Mutations at the Nanobody Interface with a Barstar-Domain Protein

This site poses a mixed problem. The target offers a greasy patch of leucine, alanine and tryptophan side chains, but that patch is fringed with aspartates and glutamates and dotted with arginines. A binder has to cover the grease and also answer the charges, without placing like charge against like. The target is a barstar-domain protein from Facklamia hominis; barstar itself is the well-known bacterial inhibitor of the ribonuclease barnase. The binder is a nanobody, a single antibody domain that makes contact mainly through three loops, CDR1, CDR2 and CDR3.

All the structures and outcomes here come from computation; no experiment has yet checked any of them.

Target sequence: MNYILDAVYCQDLKETYDYWIDLFDLPDYTGHNLDALWDAMTDRSYSRIEVNHARLFYEQLAERGLAFLDLLGDLDRDGYHQVIIKW

Starting nanobody sequence: QVQLQESGGGLVQAGGSLRLSCAASGYTFSSHSMGWYRQAPGKEREFVAAIHVSGVGFYADSVKGRFTISRDNAKNTVYLQMNSLKPEDTAVYYCAADLWRGDFTAYWGQGTQVTVSS

Computed backbone of the complex, before any changes:
Amino acid sequence: MNYILDAVYCQDLKETYDYWIDLFDLPDYTGHNLDALWDAMTDRSYSRIEVNHARLFYEQLAERGLAFLDLLGDLDRDGYHQVIIKW
Amino acid sequence: QVQLQESGGGLVQAGGSLRLSCAASGYTFSSHSMGWYRQAPGKEREFVAAIHVSGVGFYADSVKGRFTISRDNAKNTVYLQMNSLKPEDTAVYYCAADLWRGDFTAYWGQGTQVTVSS
């Protein structure tokens, strides 16, 4: 399955978690923290994730936005998903 | 355990240049973003620059155009080339590795002093 994760919608931490939960249809109880996202994403079937406007993670979330990009990179490296980053 | 060691600080006249290095060990350098922060006496630690594993760099507005961050994944080292230095750049510069595991827990080096004389 192919997903588009558009960083335009990641304007603050709350919106980023809400967007991510909605996009991937994660359980409503998914915690707003990176370990919770990791657990939820590694429990899903392999998919292709295209990350659009990836620079906006930094522009909107500062250095904390890079943590989301690093998590996505780890999902790809560890073989849970294919992640394509478009800057 | 993650260990970060900065080097390259010193005393320089305004308008001069310095190159800081940060050698990293104890984790997979090539899979994580790295950053530089600085702290002047009596001020809060502030962000200077960060570099994504892809090589894309990000900068605080106060250093854009003067500083360049780079990385050498083969040497597990991140660099900060600082040009056109100003007295307000005087600070202790810290290398940081921000591991997303543990929800933004950062690892810091011990710092290297940069002093820019007018």

Residues are numbered sequentially along each chain, not by an antibody scheme. In the starting model, CDR3 supplies the binder's Trp100, which lies over the target's Leu34, Trp38, Ala67 and Leu71 and hydrogen-bonds to Asp74, and Phe104, which rests on Leu34, Arg64 and Ala67. CDR2 supplies Phe58, set among Arg55, Tyr58, Leu66 and Trp87. CDR1 supplies Ser33, which hydrogen-bonds to Asp70. Each trial below alters the incumbent, the best design so far, and its mutations are kept only if the result is predicted to be better.

Trial 1. The mutations are H32L in CDR1 and V56T in CDR2. Together they are computed to be unfavorable, and the incumbent stays. The binder's His32 sits loosely near the target's Asp70 and Asp74, and Leu32 is no closer to its neighbors. Val56 and Thr56 both rest on Trp87. One plausible reason is that leucine, being nonpolar, has nothing to offer the nearby acids, but the trial does not separate the two changes.

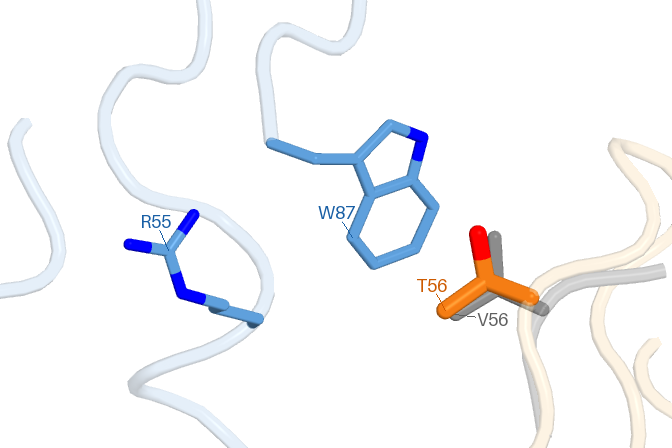
V56T beside the target's Arg55 and Trp87, with the old side chain in gray, the new one in orange and the target's residues in blue. Here and below, any dashes link polar atoms that lie close in one sampled model; the text follows the consensus of the predictions, so the two can differ.

Trial 2. F104L shortens an aromatic side chain in CDR3. It is predicted to destabilize the complex. Phe104 covers the target's Leu34, Arg64 and Ala67, whereas Leu104 keeps no lasting contact and the whole binder settles in a shifted pose. Leucine is smaller than phenylalanine and probably covers this patch too poorly to hold the loop in place.

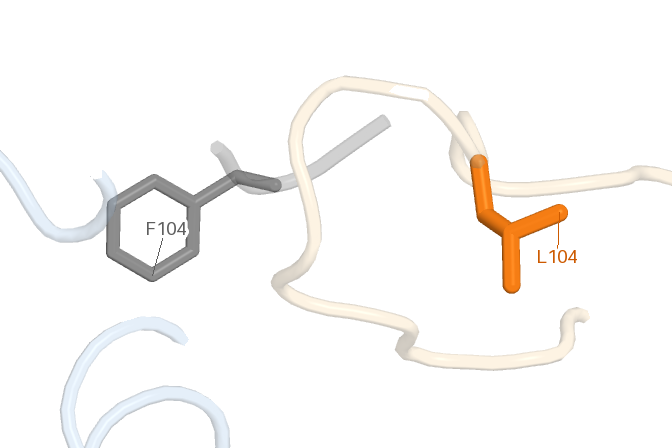
F104L, with the earlier binder laid onto the new pose and no target residue close enough to be drawn.

Trial 3. Here S33D in CDR1 is paired with D103G in CDR3. The pair is computed to be strongly unfavorable, and the model no longer gives a dependable placement for the binder. Before the change, Ser33 hydrogen-bonds to the target's Asp70 and touches Leu66, while Asp103 lies near Asn33 and Asp35. An aspartate at 33 would likely be repelled by Asp70, though the loss of Asp103 may matter as well.

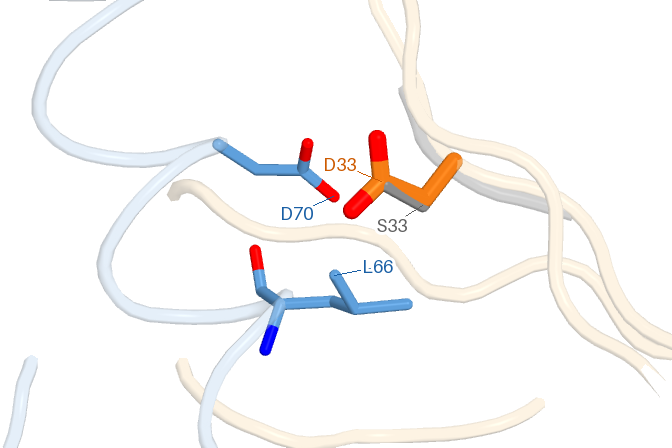
S33D laid onto the earlier design's pose, near the target's Leu66 and Asp70.

Trial 4. F58T replaces the large aromatic of CDR2 with a small polar residue, and the complex is predicted to be less stable for it. Phe58 reaches the target's Arg55, Tyr58, Leu66 and Trp87; Thr58 keeps only Leu66 of these and touches Ala62 and Glu63 instead. Threonine is probably too small to fill the space. A new hydrogen bond from the binder's His32 to Asp74 does not make up the difference.

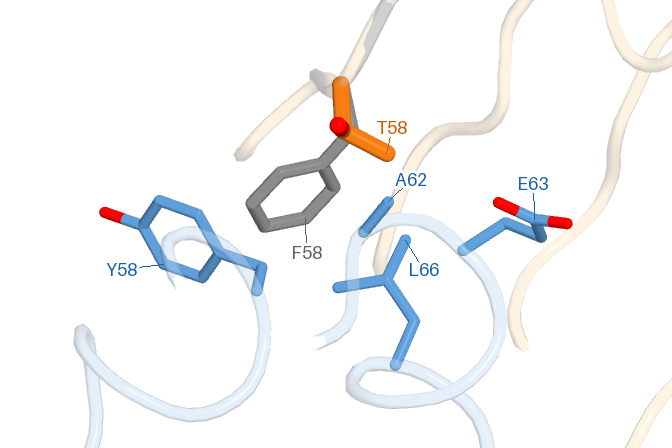
F58T near the target's Tyr58, Ala62, Glu63 and Leu66, with the earlier binder laid onto the new pose.

Trial 5. A106K puts a positive charge near the end of CDR3. This mutation is predicted to stabilize the complex, and it joins the incumbent. Ala106 makes no lasting contact, while Lys106 comes loosely within reach of the target's Glu63. Attraction between opposite charges is the likely benefit. It outweighs, in the prediction, some lost packing by the binder's Ser31 and Phe47.

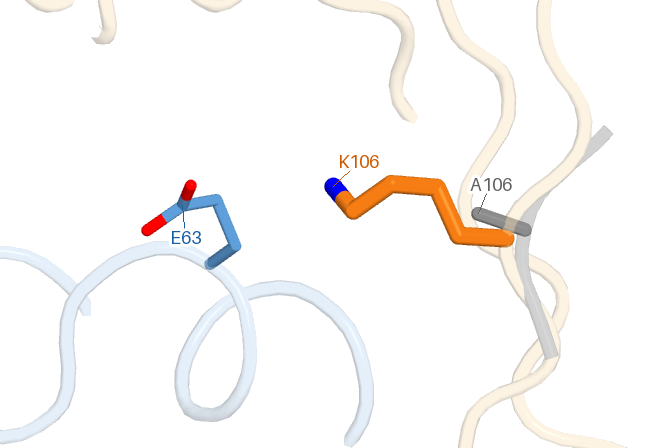
A106K beside the target's Glu63.

Trial 6. G102R, also in CDR3, is computed to be unfavorable. The backbone of Gly102 hydrogen-bonds to the target's Asp35, and Arg102 loses that bond without gaining a lasting contact of its own. Next to it, the binder's Arg101 picks up a salt bridge with Asp78, but Asp103 lets go of Asn33 and Leu34. The likely trouble is size, since a long side chain now sits where glycine has none.

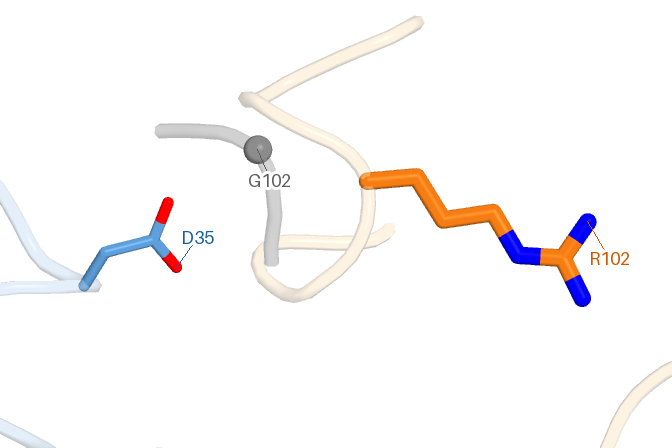
G102R near the target's Asp35.

Trial 7. G102R returns, this time alongside F104L. The double mutant is predicted to destabilize the complex, and the incumbent is unchanged. The bond to the target's Asp35 disappears again, as do the contacts of the binder's Asp103 with Asn33 and Leu34. Leu104 still touches Leu34 and Arg64 but gives up Glu63 and Ala67. G102R is already unfavorable alone, so the added effect of F104L cannot be read from this pair.

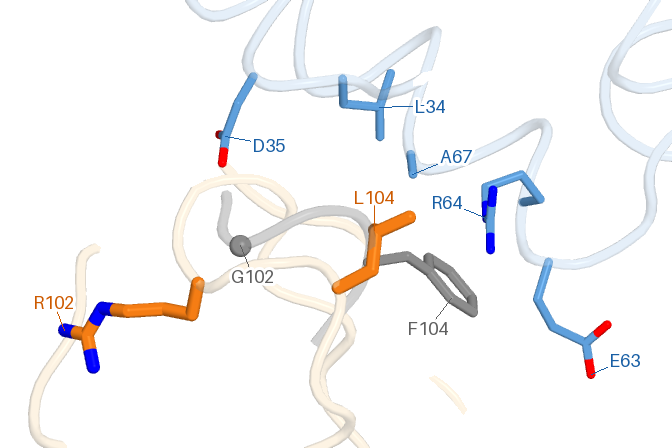
F104L and G102R near the target's Leu34, Asp35, Glu63, Arg64 and Ala67.

Trial 8. S33T adds one methyl group in CDR1. It is computed to be neutral, so it is not carried forward. Thr33 repeats what Ser33 does, touching the target's Leu66 and hydrogen-bonding to Asp70 through both backbone and side chain. The two residues share a hydroxyl group and are close in size, which probably explains the tie.

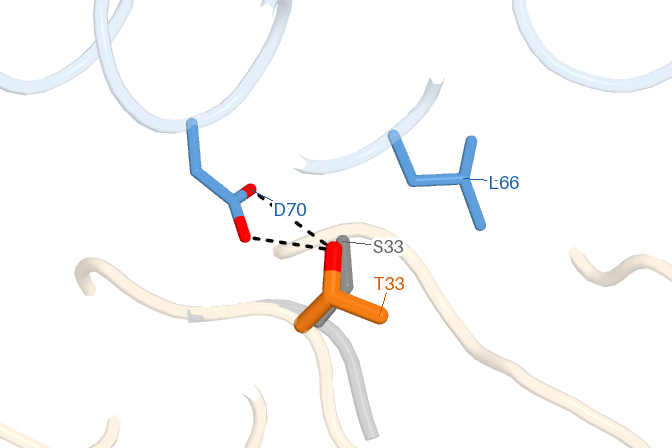
S33T near the target's Leu66 and Asp70.

Trial 9. S31G in CDR1 is combined with G102S in CDR3. The combination is computed to be unfavorable. Gly31 has no side chain with which to keep the hydrogen bond that Ser31 makes to the target's Arg77. Ser102 loses the backbone bond to Asp35, and Asp103 again releases Asn33 and Leu34. Either change could be responsible, and this trial cannot tell them apart.

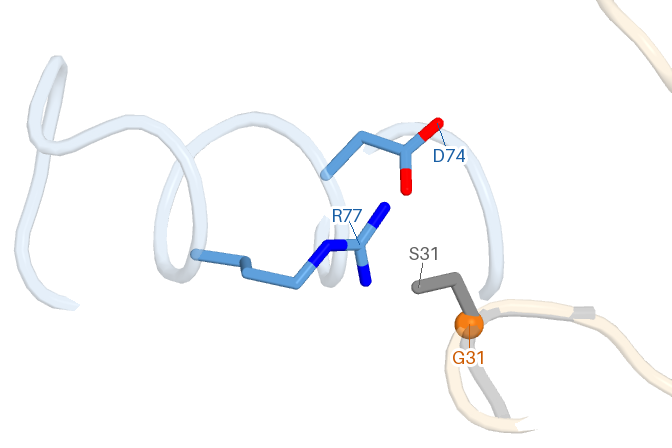
S31G near the target's Asp74 and Arg77.

Trial 10. G57L places a bulky side chain in CDR2, just before Phe58. The complex is predicted to be strongly destabilized. Both Gly57 and Leu57 only skirt the target's Arg55, and the one listed loss is the contact of the binder's Phe58 with that arginine. So small a change in contacts does not account for so large an effect.

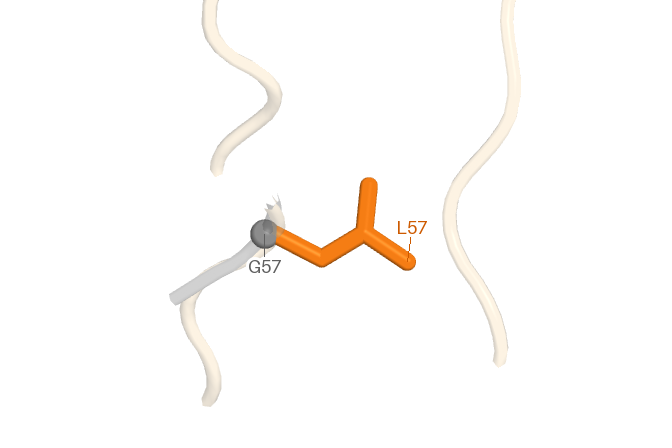
G57L, with no target residue close enough to be drawn.

Trial 11. W100N removes the large aromatic at the center of CDR3, and it is computed to be unfavorable. Trp100 covers the target's Leu34, Trp38, Ala67, Asp70, Leu71 and Asp74, and Asn100 holds none of them. The backbone bonds from the binder's Ser33 to Asp70 and from Gly102 to Asp35 go too. Asparagine is small and polar, a likely mismatch for a greasy patch.

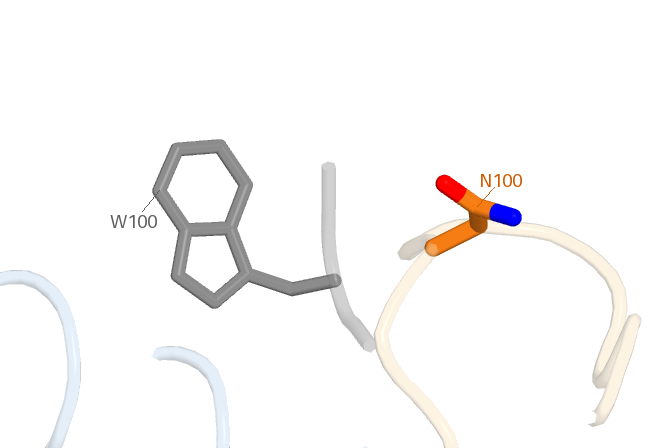
W100N, with the earlier binder laid onto the new pose and no target residue close enough to be drawn.

Trial 12. H52Y and S54Y bring two tyrosines into CDR2. Despite new contacts, the pair is predicted to destabilize the complex. Tyr52 keeps the target's Leu69 and Trp87 and adds Ile85 and a hydrogen bond to the backbone of Leu69, while Tyr54 hydrogen-bonds to Arg77. Meanwhile, in CDR3, Asp103 loses Asn33 and Leu34. Perhaps the added bulk disturbs the fit elsewhere, but neither tyrosine is tested alone.

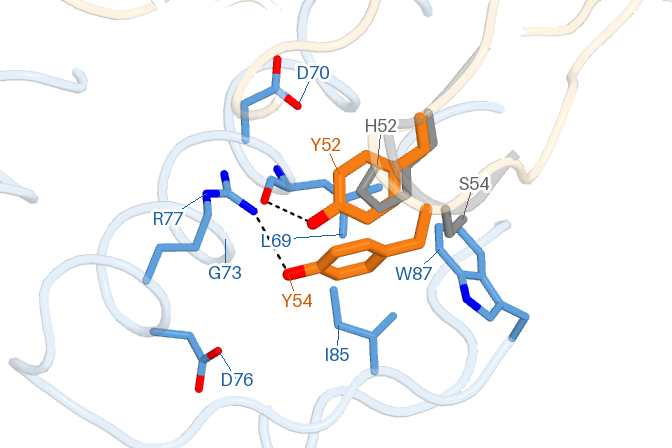
H52Y and S54Y near the target's Leu69, Asp70, Arg77, Ile85 and Trp87.

Trial 13. S33F swaps the small CDR1 serine for a large aromatic. The mutation is computed to make no real difference, and the incumbent keeps its serine. Phe33 gives up the side-chain hydrogen bond to the target's Asp70 but keeps the backbone one, and it covers Leu66, Leu69 and Asp70. Greasy contact gained probably offsets polar contact lost here and in CDR3, where Gly102 lets go of Asp35.

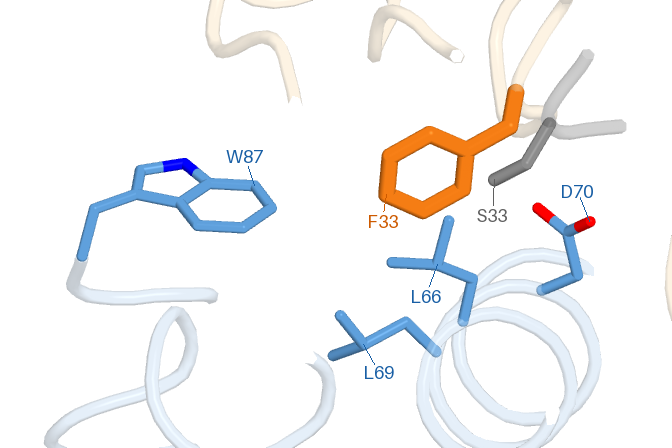
S33F near the target's Leu66, Leu69, Asp70 and Trp87.

Trial 14. S54T in CDR2 comes with F104Y in CDR3. The two are computed to be unfavorable together. Thr54 gains contact with the target's Trp87, while Tyr104 stays on Arg64 and Ala67 but leaves Glu63, and Asp103 loses its hold on Asn33 and Leu34. The extra polar hydroxyl of tyrosine may suit this spot less well, though S54T cannot be ruled out as the cause.

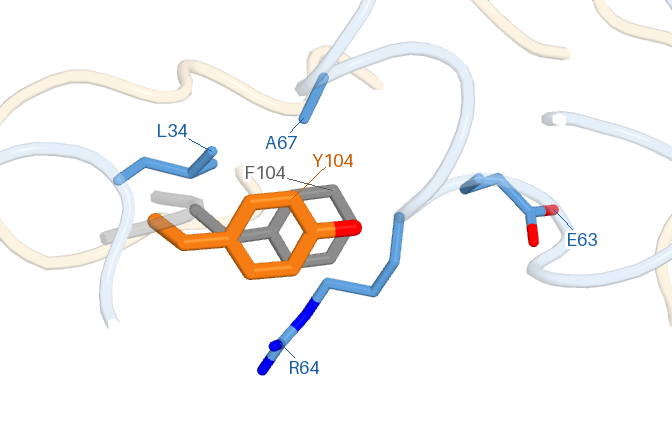
F104Y near the target's Leu34, Glu63, Arg64 and Ala67.

Trial 15. V56Y enlarges a CDR2 side chain. It is predicted to destabilize the complex, even though Tyr56 keeps the target's Trp87 and adds Arg55. The contacts therefore give no reason for the result; tyrosine may simply be too bulky here.

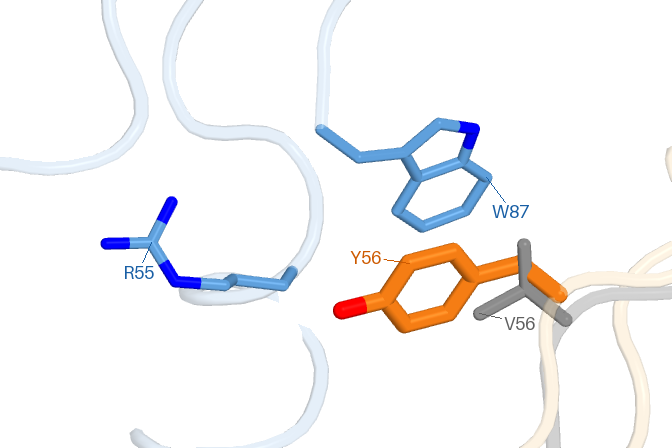
V56Y near the target's Arg55 and Trp87.

Trial 16. V56I in CDR2 is joined by D98L in CDR3. Together they are computed to be strongly favorable, and both enter the incumbent. Ile56 rests on the target's Trp87 as valine does. Leu98 stays only loosely near Glu63 and Asp70, as Asp98 does, but without its negative charge. Relief of repulsion from those two acids is a likely contributor, although the gain cannot be divided between the mutations.

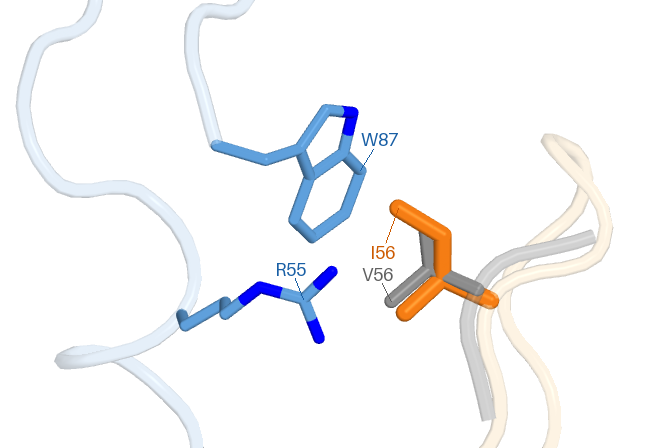
V56I near the target's Arg55 and Trp87.

Trial 17. W100N is tried again, now in the improved incumbent. This time it is predicted to destabilize the complex strongly. Asn100 stays in place, touching the target's Ala67, Asp70 and Leu71 and hydrogen-bonding to Asp74 and to the backbone of Asp70, but it no longer covers Leu34 or Trp38. Polar bonds apparently cannot replace the broad greasy surface of tryptophan.

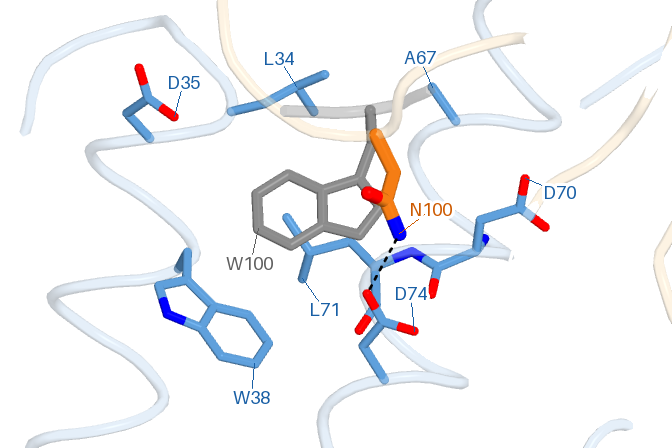
W100N near the target's Leu34, Asp35, Trp38, Ala67, Asp70, Leu71 and Asp74.

Trial 18. L98G and W100S trim two CDR3 side chains at once. The pair is computed to be strongly unfavorable, and the incumbent stands. Ser100 barely reaches the target's Leu34 and Ala67, and Gly98 reaches nothing. Asp103 also loses Asn33, Leu34 and Arg64. Serine is probably too small to do tryptophan's work; what L98G adds remains unknown.

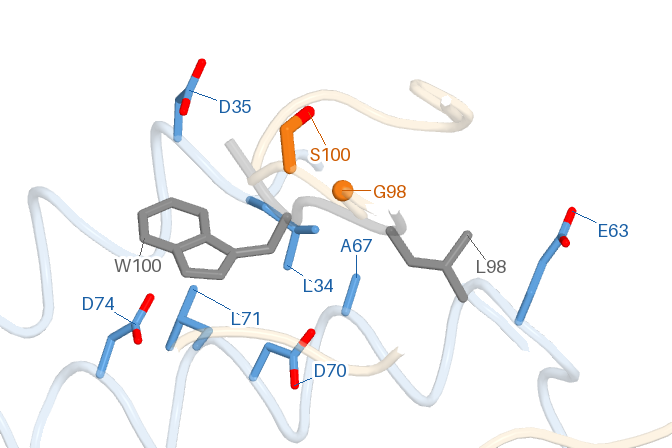
W100S and L98G near the target's Leu34, Asp35, Glu63, Ala67, Asp70, Leu71 and Asp74.

The overall best design is the incumbent from trial 16, which differs from the start by V56I, D98L and A106K and is predicted to be far better.

Best nanobody sequence: QVQLQESGGGLVQAGGSLRLSCAASGYTFSSHSMGWYRQAPGKEREFVAAIHVSGIGFYADSVKGRFTISRDNAKNTVYLQMNSLKPEDTAVYYCAALLWRGDFTKYWGQGTQVTVSS

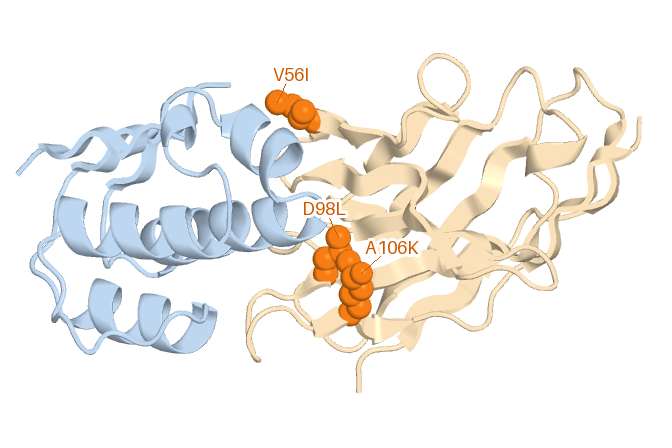
The whole complex, with the target in pale blue, the binder in pale orange and the side chains that differ from the start shown as orange spheres.

What this target wants from a binder, as far as the predictions go, is first a large aromatic at the center of CDR3. Trp100 covers Leu34, Trp38, Ala67 and Leu71 while bonding to Asp74, and both asparagine and serine fall short there. Phe58 and Phe104 carry the flanks. Threonine is too little at 58 and leucine too little at 104; tyrosine at 104 is doubtful, having been tried only with S54T.

Charge needs matching by location. The predictions favor Lys106, which forms a salt bridge with Glu63 in the best model, and an uncharged Leu98 near Glu63 and Asp70, though D98L is tested only with V56I. A negative charge is not bad everywhere: the binder's Asp103 pairs with Arg64 and also holds Asn33 and Leu34. Aspartate at 33, facing Asp70, looks risky, but it is tested only with D103G.

Elsewhere, fit matters more than added contact. Glycine is favored at 57 and 102, where every replacement tried does worse, although G102S comes only with S31G. Position 56 seems to want a mid-sized greasy side chain against Trp87, with isoleucine in the best design and tyrosine unfavorable. Position 33 is forgiving, taking serine, threonine or phenylalanine about equally. The main things to avoid are small or polar stand-ins for the key aromatics, acids facing the target's acids, and bulk where the loops have room only for glycine.